Mutations in a minibinder against the bacterial twitching motility protein PilT

Target, the type IV pili protein PilT: MQLSFVLQAVITQSLLPRIGGGRVPAVEVMVVTPAIRALIREDKVHQIYSAIQAGGKYGMQTMNMSLASLYLKRLITIEDAMRRSPDPNELSELIARQQMQAPARKGF

Starting minibinder, 75 residues: MSDFEKIVEKAKKQAEKLPDLKPFHYPIEIGKNKIYIYNLIPKEELSPEELKEYLKINKKYAKKIIKKLLKKSKQ

Modelled complex:
Amino acid sequence: MQLSFVLQAVITQSLLPRIGGGRVPAVEVMVVTPAIRALIREDKVHQIYSAIQAGGKYGMQTMNMSLASLYLKRLITIEDAMRRSPDPNELSELIARQQMQAPARKGF
Amino acid sequence: MSDFEKIVEKAKKQAEKLPDLKPFHYPIEIGKNKIYIYNLIPKEELSPEELKEYLKINKKYAKKIIKKLLKKSKQ
């Protein structure tokens, strides 16, 4: 029986007004890896957020990464994105960074 | 308190910094997997029907995310 591995994850969702009507989710996804488990035991909260940001290959993302993506896809307003952000300065930086990345990827 | 429960508590503390929202959470089990859905719900009064629709939409999106995570965990 080799099903001893169990996915443990925390998904934090906030529904925001969608431009054009309805609602869309902004989501933070944390997959509990052994590294994150160790950080929690050691109470290293700042390193947990960095691990989520770097954990895209595990499907992880922070709330700000999700908000930035929704804004750049024109699904939510900047005002609603900033209101839901736990760190609006970081959100502004992420939006700027992703704007540079998205055009460069397609413009090659 | 388990490591998973500590993680849920940290998410609750972060949500409390958003005073126009209240947290609502529930565990969800898919096979042997354990996922905690932590919803941020507007403090405005919702009728029981509006709340049901709000949570239905949240659950629909959460299931999509969980399916992606389960596919990644098998790679």

The site centred on an exposed target strand around Q8 to L15. The binder's second strand paired with it through backbone hydrogen bonds from K34, Y36, Y38 and L40. The binder's first helix covered target V10, M30, V32 and I40, while its second ran across target L15, P25, V27, V29 and Y58. All structures and outcomes were computed, and none was tested experimentally. Each design was compared with the best so far, called the working design, and all mutations were in the binder.

The first design changed A to I at position 11, and the modelled interface was about as good as before. In the first helix, A11 had made no steady contact, whereas the larger isoleucine reached target V10. Contacts from binder F4 to target A9 and from binder I65 to target I11 disappeared, possibly offsetting this. The mutation was set aside.

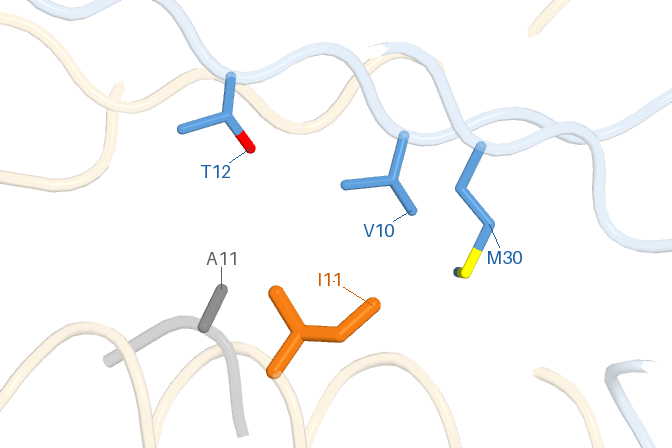
A to I at position 11, with the old side chain in gray, the new one in orange and target V10, T12 and M30 in blue. Throughout, dashed lines are the polar contacts of just the one model drawn; the text goes by what most predictions agree on, which may be fewer bonds.

The next design combined Q to T at position 14, L to Y at 18, D to E at 20 and L to E at 40. It gave a predicted loss and was discarded. No reliable binding arrangement emerged. The first three residues had only grazed target R83 to P86, while L40 had rested on target T12 and S14. Placing a charge at that packed strand position was a plausible cause, although it was not isolated.

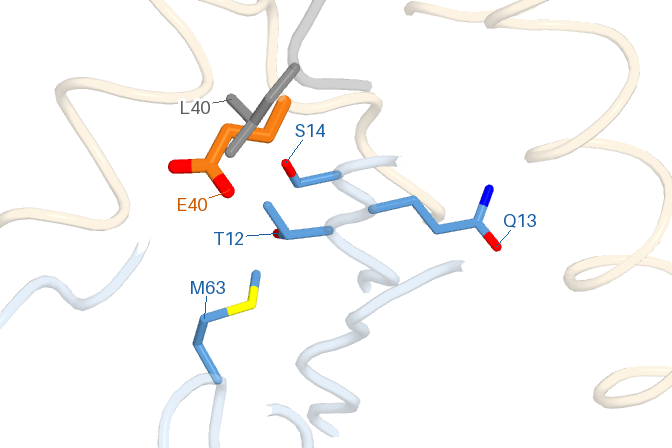
L to E at position 40 near target T12, Q13, S14 and M63, with the variant laid onto the earlier pose.

With K to Y at position 34 alone, the modelled interface deteriorated, and lysine was retained. The binder could no longer be placed with confidence. K34 had bonded to target L7 and A9 through its backbone, which tyrosine could in principle also do, so the contacts did not explain the result.

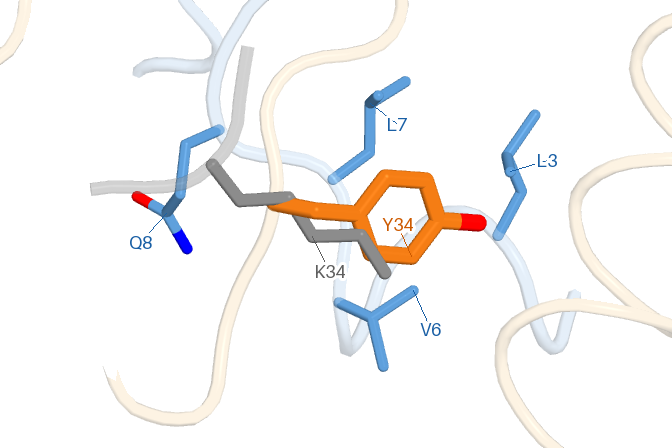
K to Y at position 34 near target L3, V6, L7 and Q8.

Changing N to Q at position 58 and Y to E at 61 produced a large predicted gain, and this became the working design. Both lay in the second helix. Q58 gave up one of the asparagine's hydrogen bonds to target Q13 but lay against that residue as well as target L15. E61 kept the tyrosine's contact with target P25 and added V27, while binder Y54 gained a hydrogen bond to target R23. The longer amide and slimmer neighbour may have seated the helix better, but their contributions were not separated.

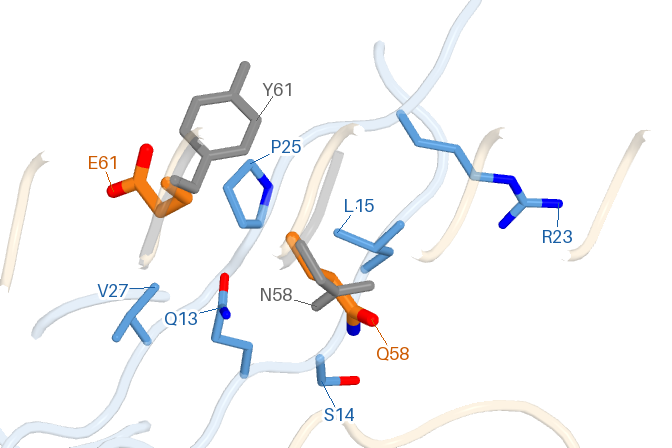
N to Q at position 58 and Y to E at 61, with target Q13, L15, R23, P25 and V27.

The modelled interface improved again with Y to A at position 38, which was carried forward. Alanine preserved the backbone bonds to target I11 and Q13 and the contact with T12. Binder F4 regained target A9, and binder Y36 met target V10. The ring was evidently dispensable, and removing it may have let its neighbours settle closer.

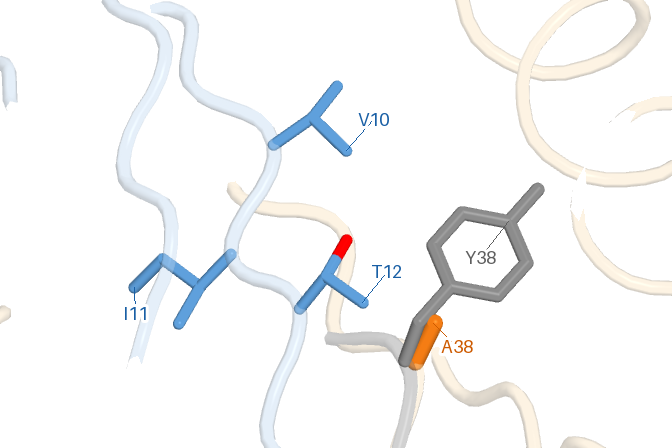
Y to A at position 38 beside target V10, I11 and T12.

F to Q at position 4, together with S to Y at 73, brought a predicted loss and was not kept. F4 had covered target Q8, A9 and V32, whereas glutamine offered only a hydrogen bond to Q8. At the end of the second helix, Y73 reached target L7, V31 and Y58 but gave up the serine's backbone bond to target F5. Either the lost hydrophobic cover or the added bulk could have been responsible.

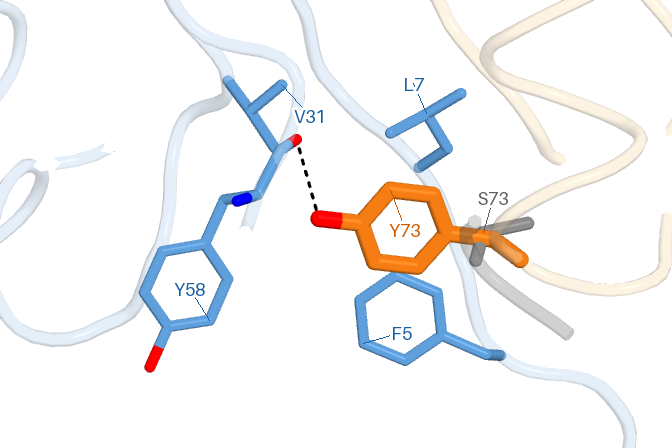
S to Y at position 73 among target F5, L7, V31 and Y58.

Another design carried Y to V at position 36, I to W at 65, S to I at 73 and Q to L at 75. The modelled interface deteriorated sharply, and all four were dropped. V36 kept the strand contacts, but W65 exchanged target I11 for target Q61, suggesting a poor fit for the large ring. I73 lost the backbone bond to target F5, and L75 made no lasting contact. No single cause could be assigned.

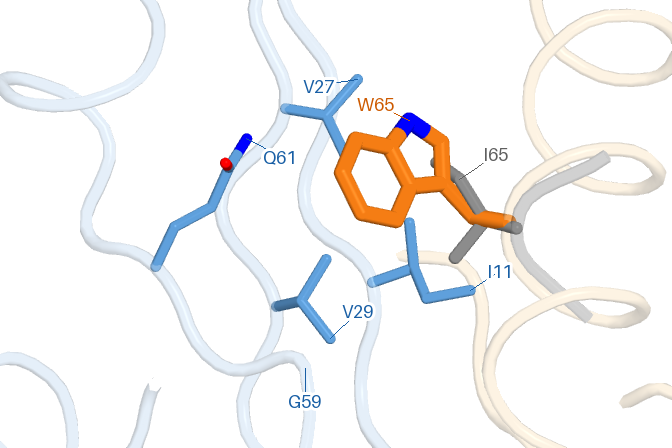
I to W at position 65 near target I11, V27, V29, G59 and Q61.

A large predicted loss followed L to A at position 21, K to Y at 34 and I to T at 65, and the design was rejected. It had no dependable pose. Y34 had already had that effect alone. Shortening L21, which had touched target R84, and putting polar threonine against target I11, V27 and V29 may have added to the cost.

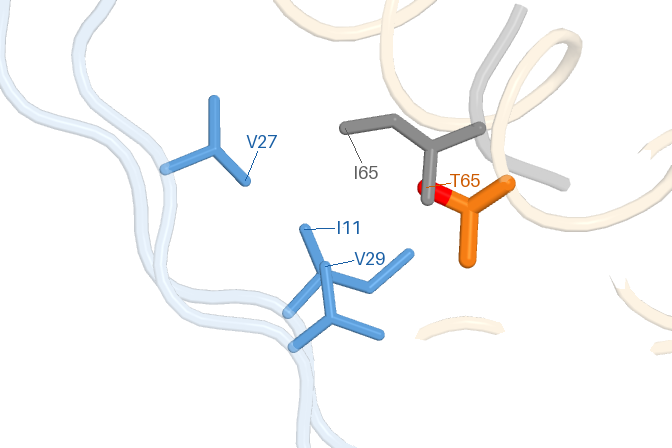
I to T at position 65 near target I11, V27 and V29, with the variant laid onto the earlier pose.

Y to H at position 54, K to L at 72 and S to A at 73 left the modelled interface essentially level, so the working design stood. Histidine still lay against target L15 and R23. L72 held target Y58 but no longer G59, and A73 replaced the backbone bond to target F5 with a nonpolar contact. These exchanges may have been individually neutral or may have cancelled out.

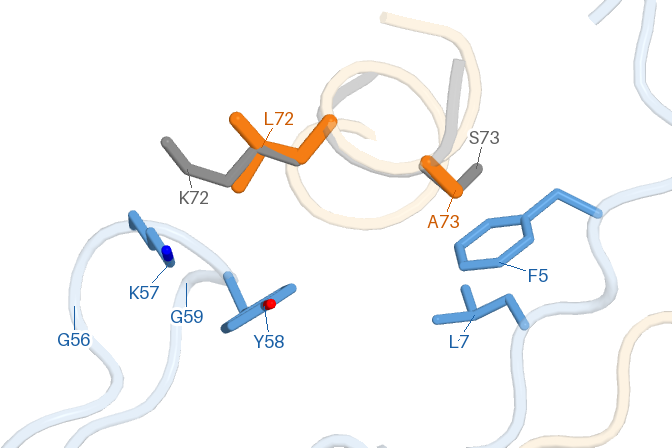
K to L at position 72 and S to A at 73, with target F5, L7, Y58 and G59.

Combining A to I at position 11 with K to L at 72 and S to A at 73 yielded a predicted gain, and all three were adopted. Binder I11 and F4 both gained contact with target V10, while L72 and A73 met target Y58 and F5 as in the preceding design. The added hydrophobic cover may have helped, as may keeping Y54. Each mutation had previously appeared in a neutral design, so its value seemed to depend on context.

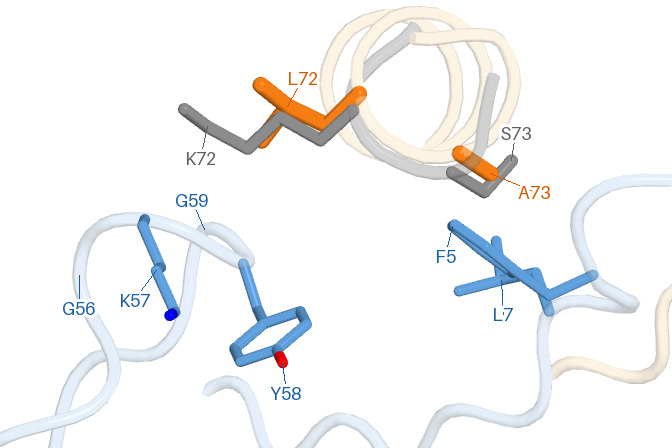
K to L at position 72 and S to A at 73, shown near target F5, L7, K57 and Y58.

The next design introduced L to E at position 21, H to F at 25, Y to F at 36 and E to D at 44. The modelled interface improved, making this the working design. In the first strand, E21 kept the leucine's contact with target R84 and added a salt bridge to it, along with a hydrogen bond to target S14. F36 preserved the strand pairing and the contact with target V10, while positions 25 and 44 stayed off the interface. The new charge pair was the likeliest contributor, though it was not tested alone.

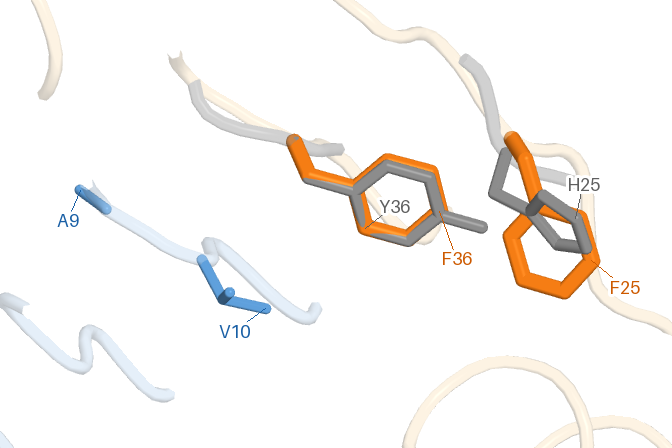
Y to F at position 36 and H to F at 25, with target A9 and V10.

K to M at position 10, F to L at 36 and I to V at 66 caused a large predicted loss and were discarded. M10 touched target V45 but could not keep the lysine's salt bridge to target D43. L36 retained its strand contacts, and position 66 remained marginal. The binder shifted, and its F4 left target A9, V10 and V32. Losing the charge pair or the ring at 36 may have unsettled the first helix.

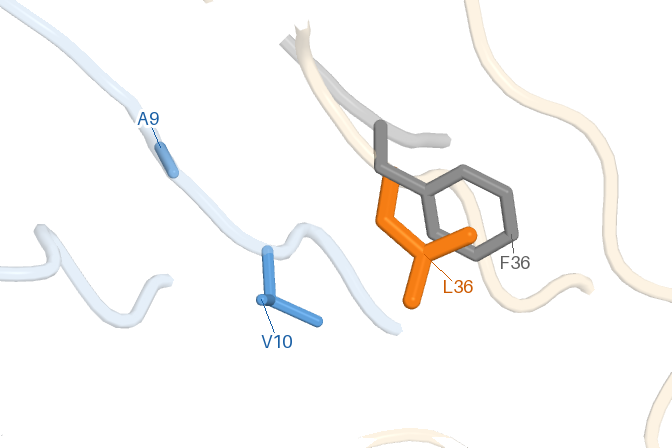
F to L at position 36 beside target A9 and V10.

With Y to M at position 54 and L to D at 69, the modelled interface deteriorated markedly, and neither was kept. The pose moved, and M54 lost the tyrosine's hold on target R23. L69 had touched target L7, V29 and G59, but aspartate reached only L7. A short, charged side chain probably suited this nonpolar patch poorly.

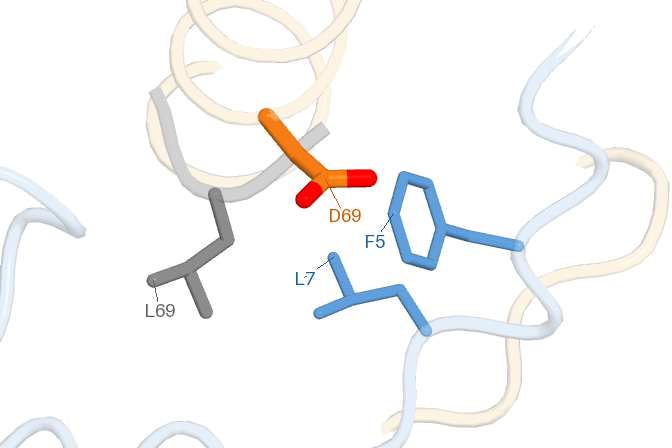
L to D at position 69 near target F5 and L7, with the old binder laid onto the new pose.

A predicted loss also came from F to M at position 36 with E to D at 61, leaving the working design in place. M36 kept its backbone bonds but lost target V10. D61 still touched target P25, although binder Y54 lost its hydrogen bond to target R23. New polar contacts elsewhere, including a salt bridge from binder D20 to target R83, apparently did not compensate.

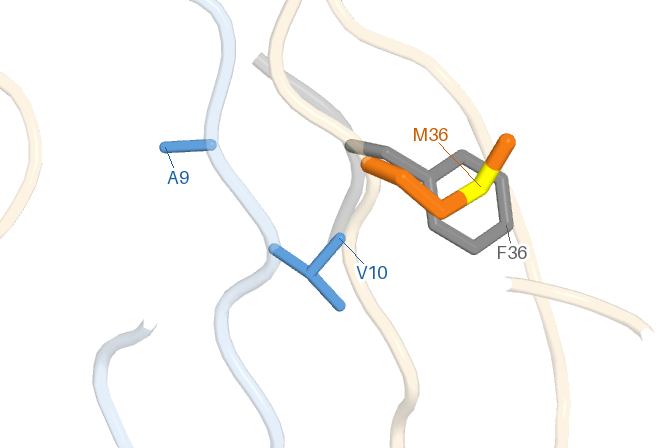
F to M at position 36 beside target A9 and V10.

L to M at position 40 made no appreciable difference to the modelled interface, and leucine stayed. Methionine kept the backbone bond and contact with target Q13 while releasing T12 and S14. The strand pairing seemed to matter more here than the exact shape of the nonpolar side chain.

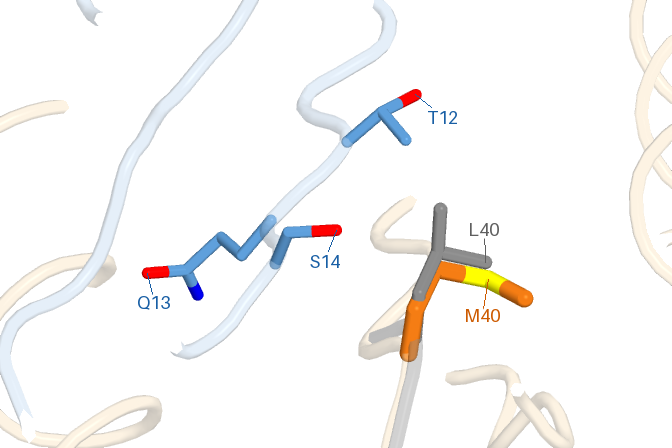
L to M at position 40 beside target T12, Q13 and S14.

Q to N at position 58, L to M at 69 and K to S at 74 resulted in a large predicted loss and were rejected. N58 scarcely reached target Q13 and lost L15, consistent with a preference for the longer glutamine. M69 spread over target L7, A9, V29 and V31, but S74 lost the lysine's backbone bond to target Q2, and binder A73 lost its own to target F5. Wider contact at one position did not offset the apparent loosening elsewhere along the helix.

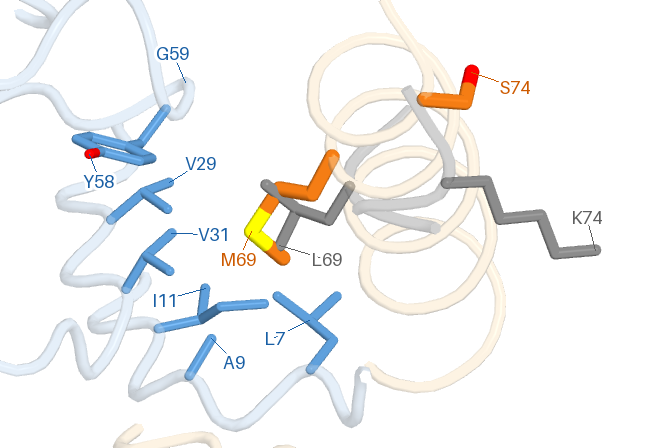
L to M at position 69 and K to S at 74, with target L7, A9, V29 and V31.

After Q to K at position 58, E to S at 61 and A to S at 73, the modelled interface deteriorated substantially, and the design was dropped. K58 and S61 each added a hydrogen bond to target Q13, but S73 lost target F5, and binder Y54 separated from target R23. Serine at 73 had been tolerated earlier. Replacing an acid and adding a lysine near that arginine may have been unfavourable, although the mutations were not tested separately.

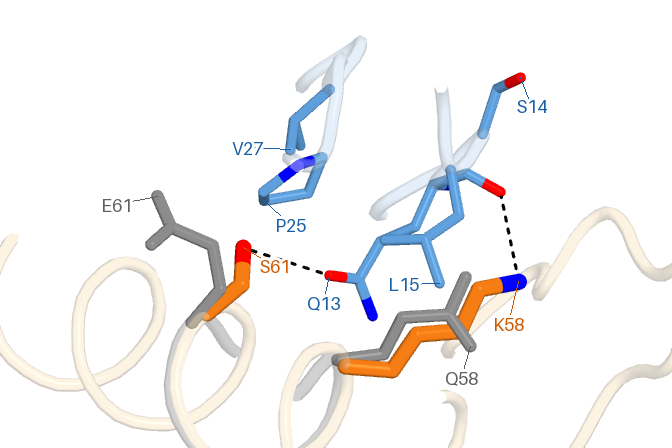
Q to K at position 58 and E to S at 61, with target Q13, S14, L15, P25 and V27.

The best design overall was the one that introduced E21. It also carried I11, F25, F36, A38, D44, Q58, E61, L72 and A73, and its confidently modelled interface represented a large predicted gain over the start.

Its sequence was: MSDFEKIVEKIKKQAEKLPDEKPFFYPIEIGKNKIFIANLIPKDELSPEELKEYLKIQKKEAKKIIKKLLKLAKQ

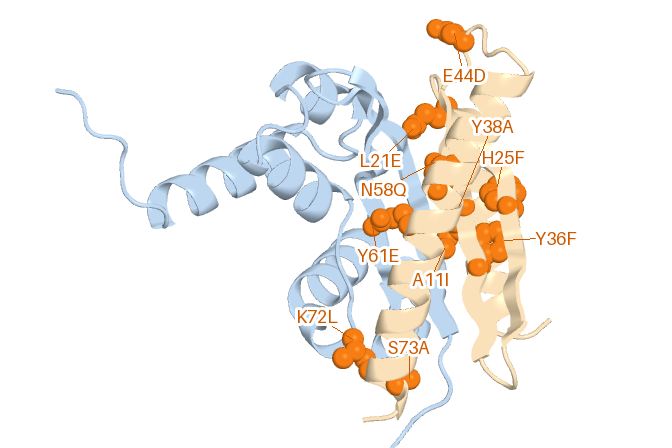
The whole final complex, with the target in pale blue, the binder in pale orange and side chains that differ from the start as orange spheres.

Overall, the predictions favoured a binder strand paired with target L7 to Q13 through positions 34, 36, 38 and 40. Lysine was preferred to tyrosine at 34, and alanine to tyrosine at 38. The best designs had an aromatic ring at 36, and either leucine or methionine served at 40. On one side of the strand, hydrophobic binder F4, I7 and I11 covered the patch formed by target V10, M30 and V32. On the other, medium-sized aliphatic I65 and L69 covered target L7, I11, V27 and V29, with a small residue at 73 beside target F5.

Among the polar positions, the predictions favoured binder Q58 with E61 over target Q13 and P25, a ring at 54 against target R23, and complementary charges from binder D3, K10 and E21 to target R37, D43 and R84. The changes to avoid were tyrosine at 34 and, less certainly because they came in combinations, acids at 40 or 69, polar residues at 4 or 65, bulky ones at 65 or 73, and removal of the lysine at 10.